# Fitting an antibody to a charged and hydrophobic surface

A surface that mixes charged and hydrophobic side chains poses a chemical problem: a binder gains by shielding the hydrophobic groups from water, but pays for burying a charge without a partner. The strands and loops at this site on a Methanobrevibacter DUF4440 domain-containing protein presented such a mixture to an antibody Fv.

Target sequence: MVDVELLCEKSFSGADQEIVDKFVEFQQALIEANVDKLNEILLDDFILTQSPNRSQTKAEFISDVKEGTLDFSKSDIMDPTILFDDDSSASMISKVRLTAKVNGRELRWISNTVANFTRVDGIWHIVGWDN

Starting design: VH: QVQLQQSGPRLVRPSQTLSLTCAISGDSSDDEIIEVSWIRQSPSRGLEWLGRTNSSENPTNKYAVSVESRITVNPDTSRNQFTLQLNSVTPEDTALYYCARDSGKGFWVPLFAYWGQGTLVTVSS VL: QSALTQPASVSGSPGQSITISCTGTSSDVDVGYDFHWYQQHPDKAPKVLLYEATKPSSGVSSRFSGSKSGNTASLTISGLQAEDQADYHCQSEDSSYNVVFGGGTKLTVL

Backbone model:
């Protein structure tokens, strides 16, 4: 069974595929709790928004992944739509079904997510994830 | 609609094991993990969370420190039922016992959106 | 004593507003994540009133509102009605992620 699945009838190419690939890479790094990879993918000003009442900085989020407070095990990415603002700014809108232990409590949910991307020195990074 | 139906004895003697069952109906989606807690209520202690388990193949259980040496909470093999066993009971375990299901809407802190009807268990000789 | 402190009782007359507080009082209680509120009428199970401190559960009247500041959550009931007479429980988690309930507040509508 694949830990990260892209569930979409469309194929992507060019710049759209680069965005999808980066998000898949991000989800896989979460599941693996790969702190080094997460530090590489996420910009220093990255913000995770899980609820209107709660957001986490990059450091807080990575700490939660490292400590196992957020322990992801599955990510199903459904029908992503990629929007570009310019050559260096993009968003991915998708339904994502996530499986994780949150403070040791196992959850599976579907979220309408938005991930925000910024290109730096030819490489796409993630600057925000509204989950 | 989700419903939780409790069953089990209402009178248990000291030193015996209290056993309760919670049957869940109205939601059979394979895409969801069902997480159930046992919570008891008494006039002196109010609501007291005892522990939780879930419907996953290898459930992660967690128990309140006050009872962790005496408690077991498990799904049964059908994953439609959840059990509480509390060993070596004393009169201080007399309480109204609830099962409650976490809805997942409280991401960081469990939100108990569905509750059983409650079972008043008396521990006395 | 509960690690979440609520007043034991509160009262008000029909049409008035009242506020119930819930405060983490122990160094072992990490209430920085969130609070939930439950309403419990006699002989009934608790039901979700507000979640994540401020969000109403489905079907909850706009007369119920919540706020959170630091280690304290507040439940406000405006325009008190007789059916608001019930027990009110707050809930969070301690630093070991054990679920914690407040001691409960009995609201009497005079």
């Amino acid at each position: 069974m694949v830990d990260v699945e892209l569930l979409c009838e469309k194929s992507f190419s060019g710049a759209d595929q680069e965005i999808v690939d980066k998000f898949v890479e991000f989800q896989q790094a979460l599941i693996e709790a790969n702190v080094d990879k997460l530090n590489e993918i996420l910009l220093d000003d990255f913000i995770l928004t899980q609820s209107p009442n709660r957001s986490q900085t990059k450091a807080e989020f990575i700490s939660d992944v490292k400590e196992g407070t957020l322990d992801f095990s599955k990510s199903d990415i459904m029908d992503p739509t990629i929007l570009f603002d310019d050559d260096s700014s993009a968003s991915m809108i998708s339904k994502v079904r996530l499986t994780a232990k949150v403070n040791g409590r196992e959850l599976r949910w579907i979220s309408n997510t938005v991930a925000n991307f910024t290109r730096v020195d030819g490489i796409w990074h993630i600057v925000g994830w509204d989950n | 609609q989700v419903q939780l139906q409790q069953s089990g004895p209402r009178l248990v003697r000291p030193s015996q094991t209290l056993s309760l069952t919670c049957a869940i109906s109205g939601d059979s989606s394979d895409d969801e993990i069902i997480e159930v807690s046992w919570i008891r209520q008494s006039p002196s202690r109010g609501l007291e969370w005892l522990g939780r388990t879930n419907s996953s193949e290898n459930p992660t259980n967690k128990y309140a420190v006050s009872v962790e040496s005496r408690i077991t909470v498990n799904p049964d093999t059908s994953r439609n039922q959840f059990t509480l066993q509390l060993n070596s009971v004393t009169p201080e375990d007399t309480a109204l016992y609830y099962c409650a299901r976490d809805s997942g809407k409280g991401f960081w802190v469990p939100l108990f959106a569905y509750w059983g009807q409650g079972t008043l268990v008396t521990v006395s000789s | 004593q509960s690690a979440l402190t609520q007043p034991a009782s509160v009262s008000g007359s029909p049409g008035q507003s009242i506020t119930i507080s819930c405060t983490g009082t122990s160094s072992d209680v990490d209430v920085g994540y969130d609070f939930h509120w439950y309403q419990q009428h006699p002989d009934k199970a608790p039901k979700v009133l507000l979640y994540e401190a401020t969000k109403p559960s489905s079907g909850v009247s706009s007369r119920f509102s919540g706020s959170k500041s630091g280690n304290t959550a507040s439940l406000t009931i405006s325009g008190l009605q007789a059916e608001d007479q019930a027990d009110y429980h707050c809930q969070s988690e301690d630093s070991s992620y054990n679920v914690v309930f407040g001691g409960g507040t009995k609201l009497t509508v005079l």

Every structure and effect on binding described here was computed rather than measured. Binder residues are labelled VH or VL, unlabelled residues belong to the target, and numbering runs sequentially along each chain. Each step mutated the current lead, initially the starting design.

## Step 1

Predicted binding with VH I33→Q and VL K55→T worsened sharply. VH I33 had rested against E106 and R108, and VL K55 against P52. The variant could not be placed reliably, so lost packing was only a possible cause.

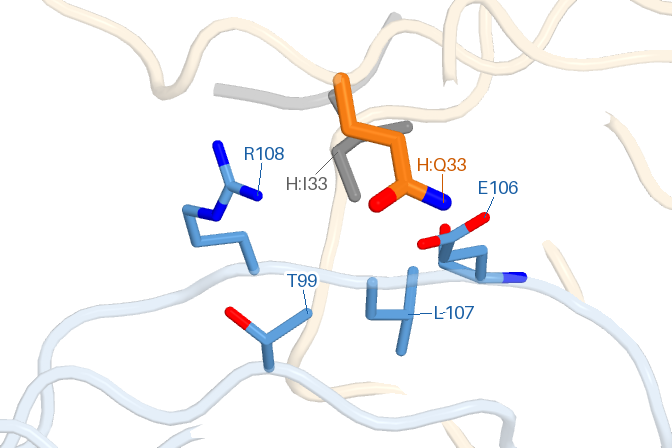
VH I33→Q overlaid on the earlier pose, with the old side chain gray, the new one orange, and target T99, E106, L107 and R108 blue. These views use one predicted model apiece and draw its polar contacts as dashes; some don't hold up in repeat predictions, and the text doesn't count them.

## Step 2

Once VH S29→D and VL A53→V were introduced, the modelled interaction strengthened, and this variant became the current lead. Neither position held a steady contact before or after, and VL K55 lost its packing against P52, so the contacts did not explain the gain.

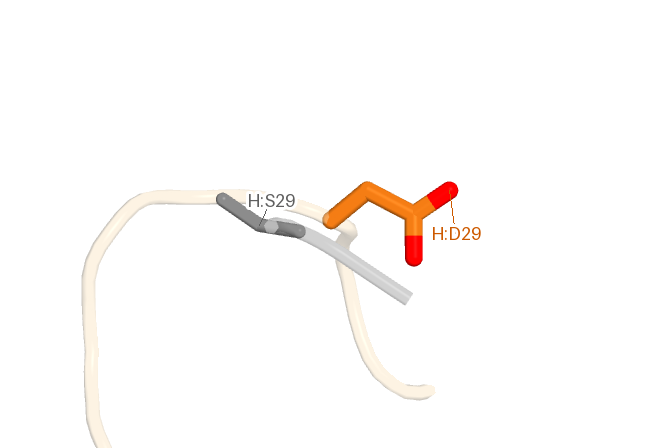
VH S29→D, with no target residue near enough to draw.

## Step 3

With VH D31→Q, VH F107→Y and VL E52→T, the binder was predicted to bind far less tightly. VH D31 had formed a salt bridge with R97, VH F107 had nestled against L70, V102 and W109, and VL E52 had lacked a steady contact. No dependable pose emerged, but removing a paired charge or pressing a hydroxyl into a hydrophobic patch could each have been costly.

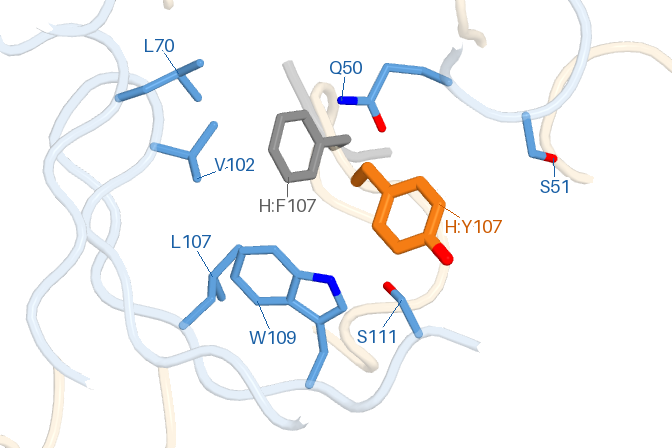
VH F107→Y near target Q50, L70, V102, L107 and W109.

## Step 4

When VH E35→D, VH F107→D and VL T54→F were made, computed affinity fell steeply. VH E35 had paired with R105, while VL T54 had only grazed N53. The new arrangement was uncertain. A shorter acid at VH 35 may have fallen short of R105, and burying a carboxylate in place of the VH F107 ring would have stripped away its water.

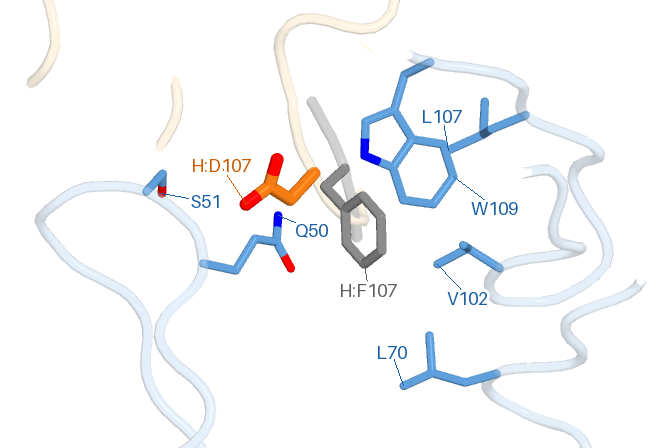
VH F107→D overlaid on the earlier pose, near target L70, V102 and W109.

## Step 5

The binder with VH I33→D, VH D102→W and VH F107→R was expected to bind far less avidly than the current lead. Two hydrophobic contact residues became charged, and VH 102 lost the acid that had paired with R105. No trustworthy pose showed which mattered.

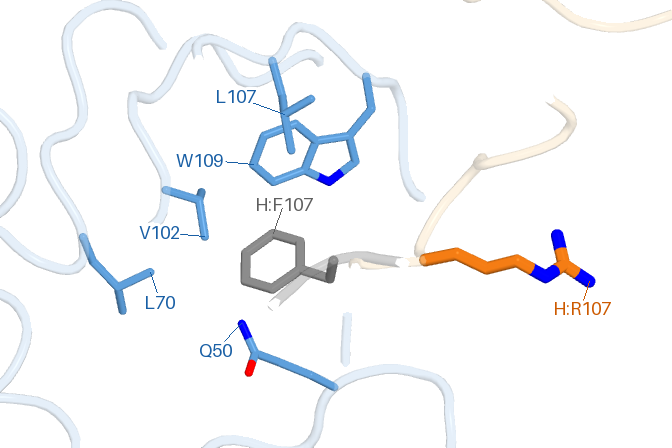
VH F107→R near target L70, V102, L107 and W109.

## Step 6

The variant with VH E32→L, VH T60→D and VL Y33→K was judged better in predicted binding and became the current lead. At VH 60, a hydrogen bond to K101 became a salt bridge. VL 33, previously without a steady contact, gained a salt bridge to D64 and a backbone hydrogen bond with R54. VH L32 brushed R108, as the glutamate had, and also W109. The new charge pairs plausibly helped, though neither was tested alone.

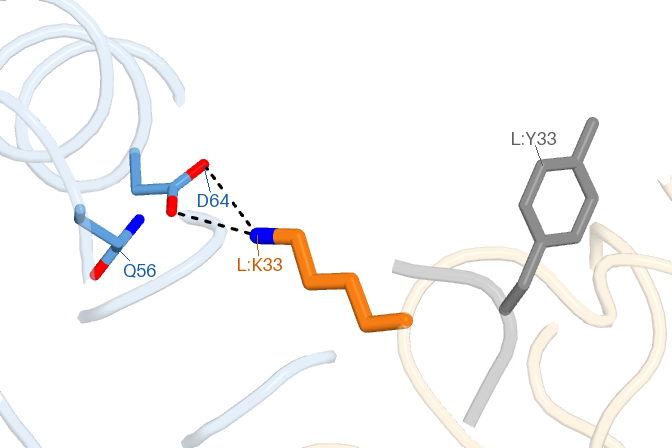
VL Y33→K beside target Q56 and D64.

## Step 7

Modelled binding with VH R52→Y, VH P110→A and VL Y97→R worsened. Both VH positions went from packing against R105 to skimming it, and VL 97 still lay against N103 but lost its hydrogen bond. These losses apparently outweighed new contacts from VH L32 and VH I33.

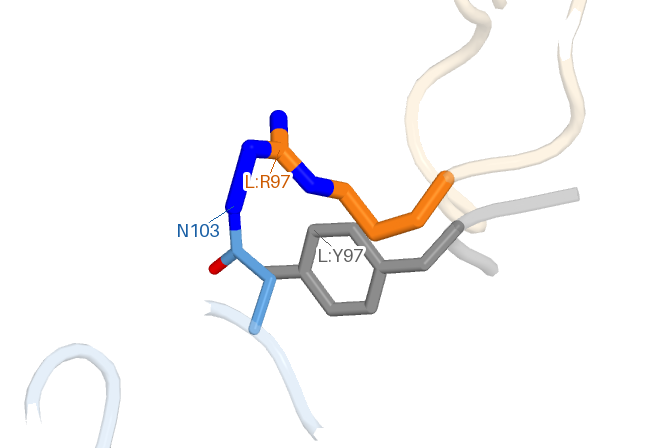
VL Y97→R beside target N103.

## Step 8

Once VH D31→Y, VH N54→T and VH V109→T were introduced, the predicted interaction weakened. VH 31 traded a backbone hydrogen bond with R108 for packing, VH 54 lost a faint contact with E106, and VH 109 still grazed R105. VH E35 gained a salt bridge to R105, but VH D60 lost its own to K101. Lost polar contacts may have tipped the balance.

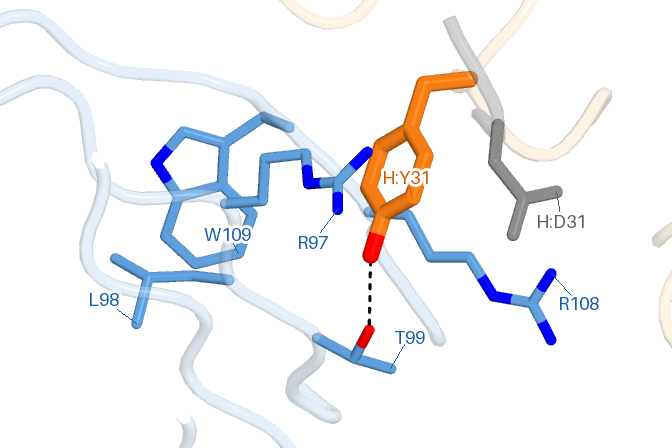
VH D31→Y near target R97, R108 and W109.

## Step 9

With VL P56→R and VL Y97→K, the binder appeared in the model to bind less tightly. VL 56 made no steady contact either way. Lysine at VL 97, like arginine earlier, kept the packing against N103 without the hydrogen bond, suggesting that tyrosine suited this partner better. The contacts of VH I33 with R108 and VH D60 with K101 also suffered.

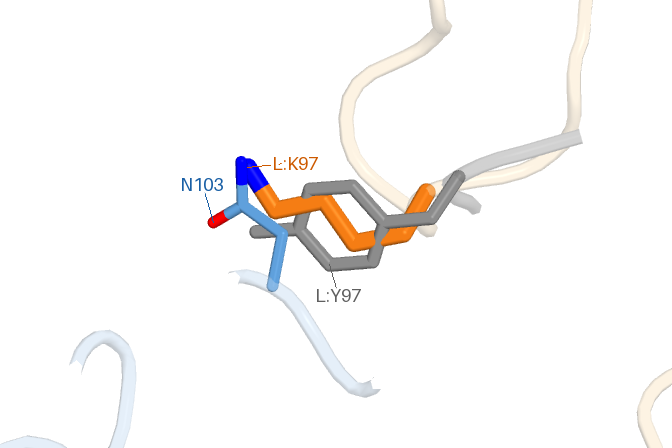
VL Y97→K beside target N103.

## Step 10

When VH L32→S, VH F107→P and VL K55→Q were made, predicted affinity dropped sharply. VH F107 had lain against Q50, L70, V102 and W109 and made a backbone hydrogen bond with R105. Proline, lacking both an aromatic ring and a backbone NH, merely brushed R105, and the pose shifted. VH S32 lost a faint contact with W109. VL Q55 removed a positive charge near R54, but any benefit was insufficient.

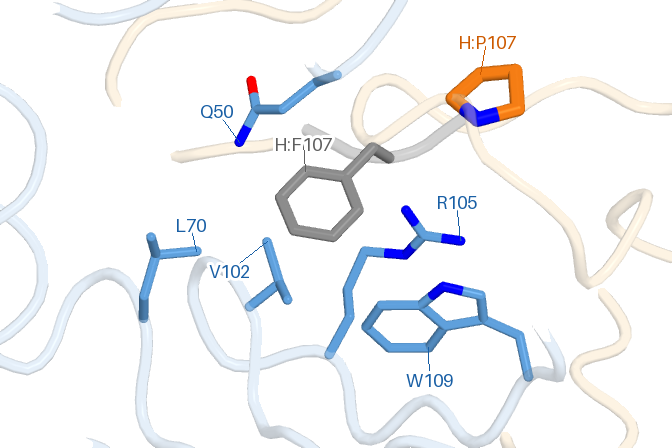
VH F107→P near target L70, V102, R105 and W109.

## Step 11

The binder with VH D30→R, VH D102→L and VH P110→G was expected to bind more avidly than the current lead, and replaced it. VH 30 had no steady contact before or after. VH 102 and VH 110 both loosened their hold on R105, the former giving up a salt bridge. However, the pose shifted, bringing VH L32 against W109 and I110, and VH D29 against I110. A more flexible CDR-H3 may have allowed this closer CDR-H1 packing.

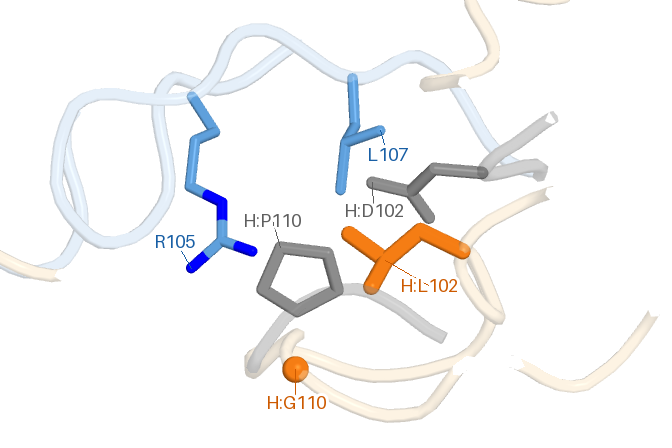
VH D102→L and VH P110→G near target R105 and L107.

## Step 12

The variant with VH D29→E, VH L32→E and VH I33→M was judged far worse in computed binding. VH 29 lost its salt bridge to R97, and VH 33 its packing against E106. VH E32 still lay against W109 and I110, even hydrogen bonding to the I110 backbone, but placing a charge on those hydrophobic groups may have cost more than it returned.

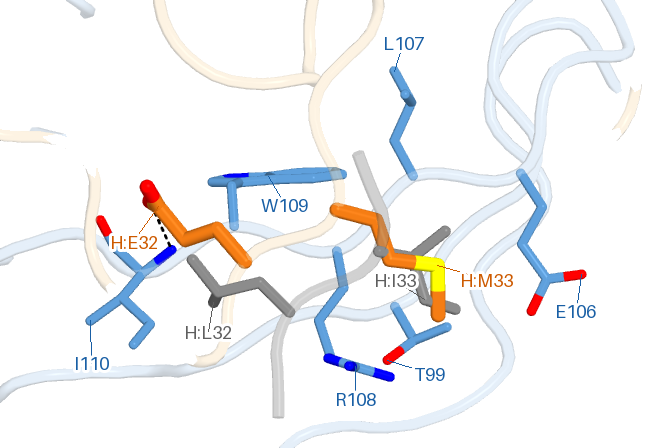
VH I33→M and VH L32→E near target E106, R108, W109 and I110.

## Step 13

Predicted binding with VH L32→E, VH N58→K and VL K55→Q worsened. VH 32 kept W109 but exchanged I110 for R108, and VH 58 remained without a steady contact. VL 55 lost its packing against N53 and its hydrogen bond to that residue's backbone. The changes at VH 32 and VL 55 could both have contributed.

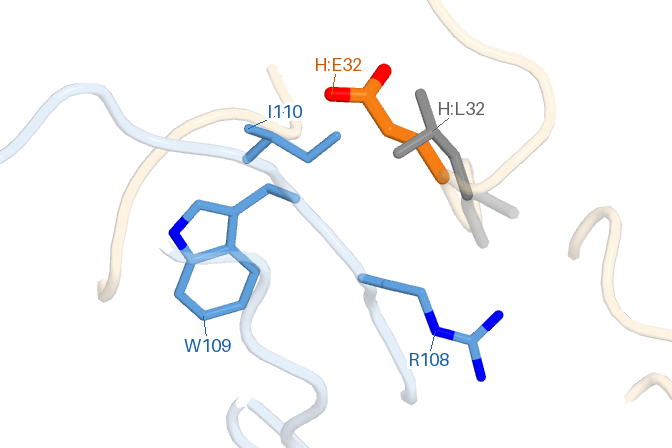
VH L32→E beside target R108, W109 and I110.

## Step 14

Once VH E35→R, VH V109→I and VL Y51→F were introduced, the modelled interaction weakened greatly. The original residues had met R105, L107 and P52, respectively, and the variant found no reliable pose. Two mutations were conservative, so reversing the charge that paired with R105 was the likeliest cause, though unproven.

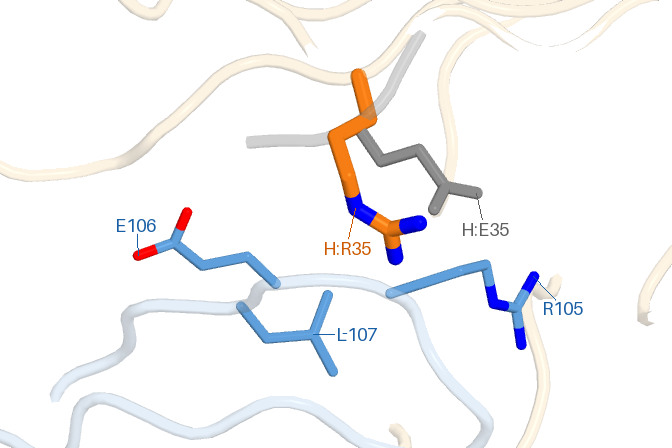
VH E35→R near target R105, E106 and L107.

## Step 15

With VH L32→E and VH G106→S, the binder was predicted to bind much less tightly. VH 32 again exchanged I110 for R108. VH G106 had grazed W109, whereas serine packed against Q50 and hydrogen bonded to it. Neighbouring VH F107 lost W129 and N131, suggesting that the new bond came at the expense of the ring's fit.

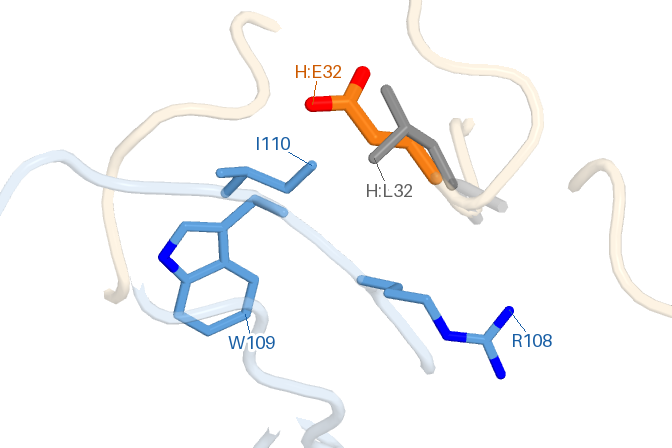
VH L32→E with target R108, W109 and I110.

## Step 16

When VH D31→Q, VH I33→G and VL D34→S were made, computed affinity plunged. VH D31 had paired with R97, and VH I33 had lain along E106, L107 and R108, bonding backbone to backbone with R108. VL D34 had no steady contact. The variant could not be positioned with confidence, but losing the charge and the branched side chain plausibly loosened CDR-H1.

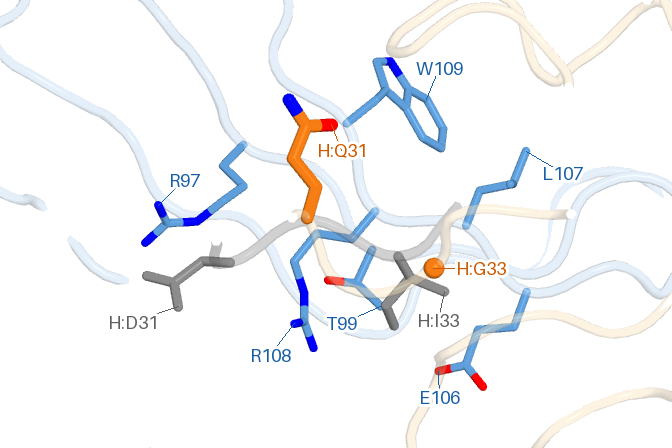
VH I33→G and VH D31→Q overlaid on the earlier pose, near target R97, E106, L107 and R108.

## Step 17

The binder with VH N54→H and VH V109→E was expected to bind far less avidly than the current lead. VH 54 went from brushing E106 to resting against R105, while VH 109 left L107 and only grazed R105. VH F107 also lost L98 and W129, so weaker hydrophobic packing was a reasonable explanation.

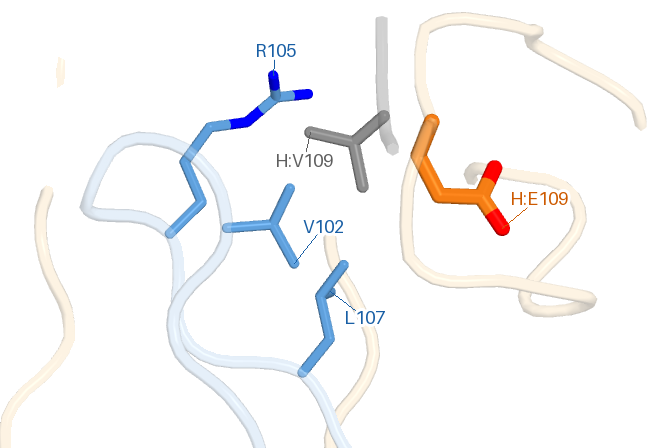
VH V109→E near target V102, R105 and L107.

## What the target wanted

The best design came from step 11, with predicted binding far better than at the start and a moderately confident interface. It carried VH S29→D, VH D30→R, VH E32→L, VH T60→D, VH D102→L, VH P110→G, VL Y33→K and VL A53→V.

Final design: VH: QVQLQQSGPRLVRPSQTLSLTCAISGDSDRDLIIEVSWIRQSPSRGLEWLGRTNSSENPDNKYAVSVESRITVNPDTSRNQFTLQLNSVTPEDTALYYCARLSGKGFWVGLFAYWGQGTLVTVSS VL: QSALTQPASVSGSPGQSITISCTGTSSDVDVGKDFHWYQQHPDKAPKVLLYEVTKPSSGVSSRFSGSKSGNTASLTISGLQAEDQADYHCQSEDSSYNVVFGGGTKLTVL

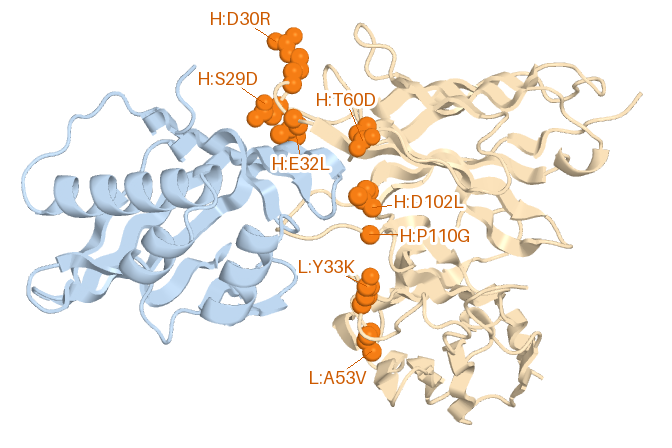
The final complex, with the target pale blue, the binder pale orange, and side chains changed from the start as orange spheres.

The predictions favored a hydrophobic centre, with VH F107 among L48, L70, F72, L98, W109 and W129, flanked by VH W108 on Q50 and R54 and VH V109 on L107. They also favored aliphatic side chains at VH 32 and VH 33, along the strand from E106 to I110.

Around this centre, the favored design met arginines with acids: VH D29 and VH D31 at R97, VH E35 and VL E93 at R105, and VL E52 at R54. Tyrosine at VL 97 covered N103. Not every salt bridge was needed, since the one from VH D102 disappeared in a step that improved predicted binding.

Because mutations always came in groups, these preferences remained inferences. On that evidence, the predictions favored keeping VH F107 and VH I33, and avoiding a positive charge at VH 35 or VL 97, loss of the acid at VH 31, and acids on the hydrophobic contacts of VH 32 and VH 109.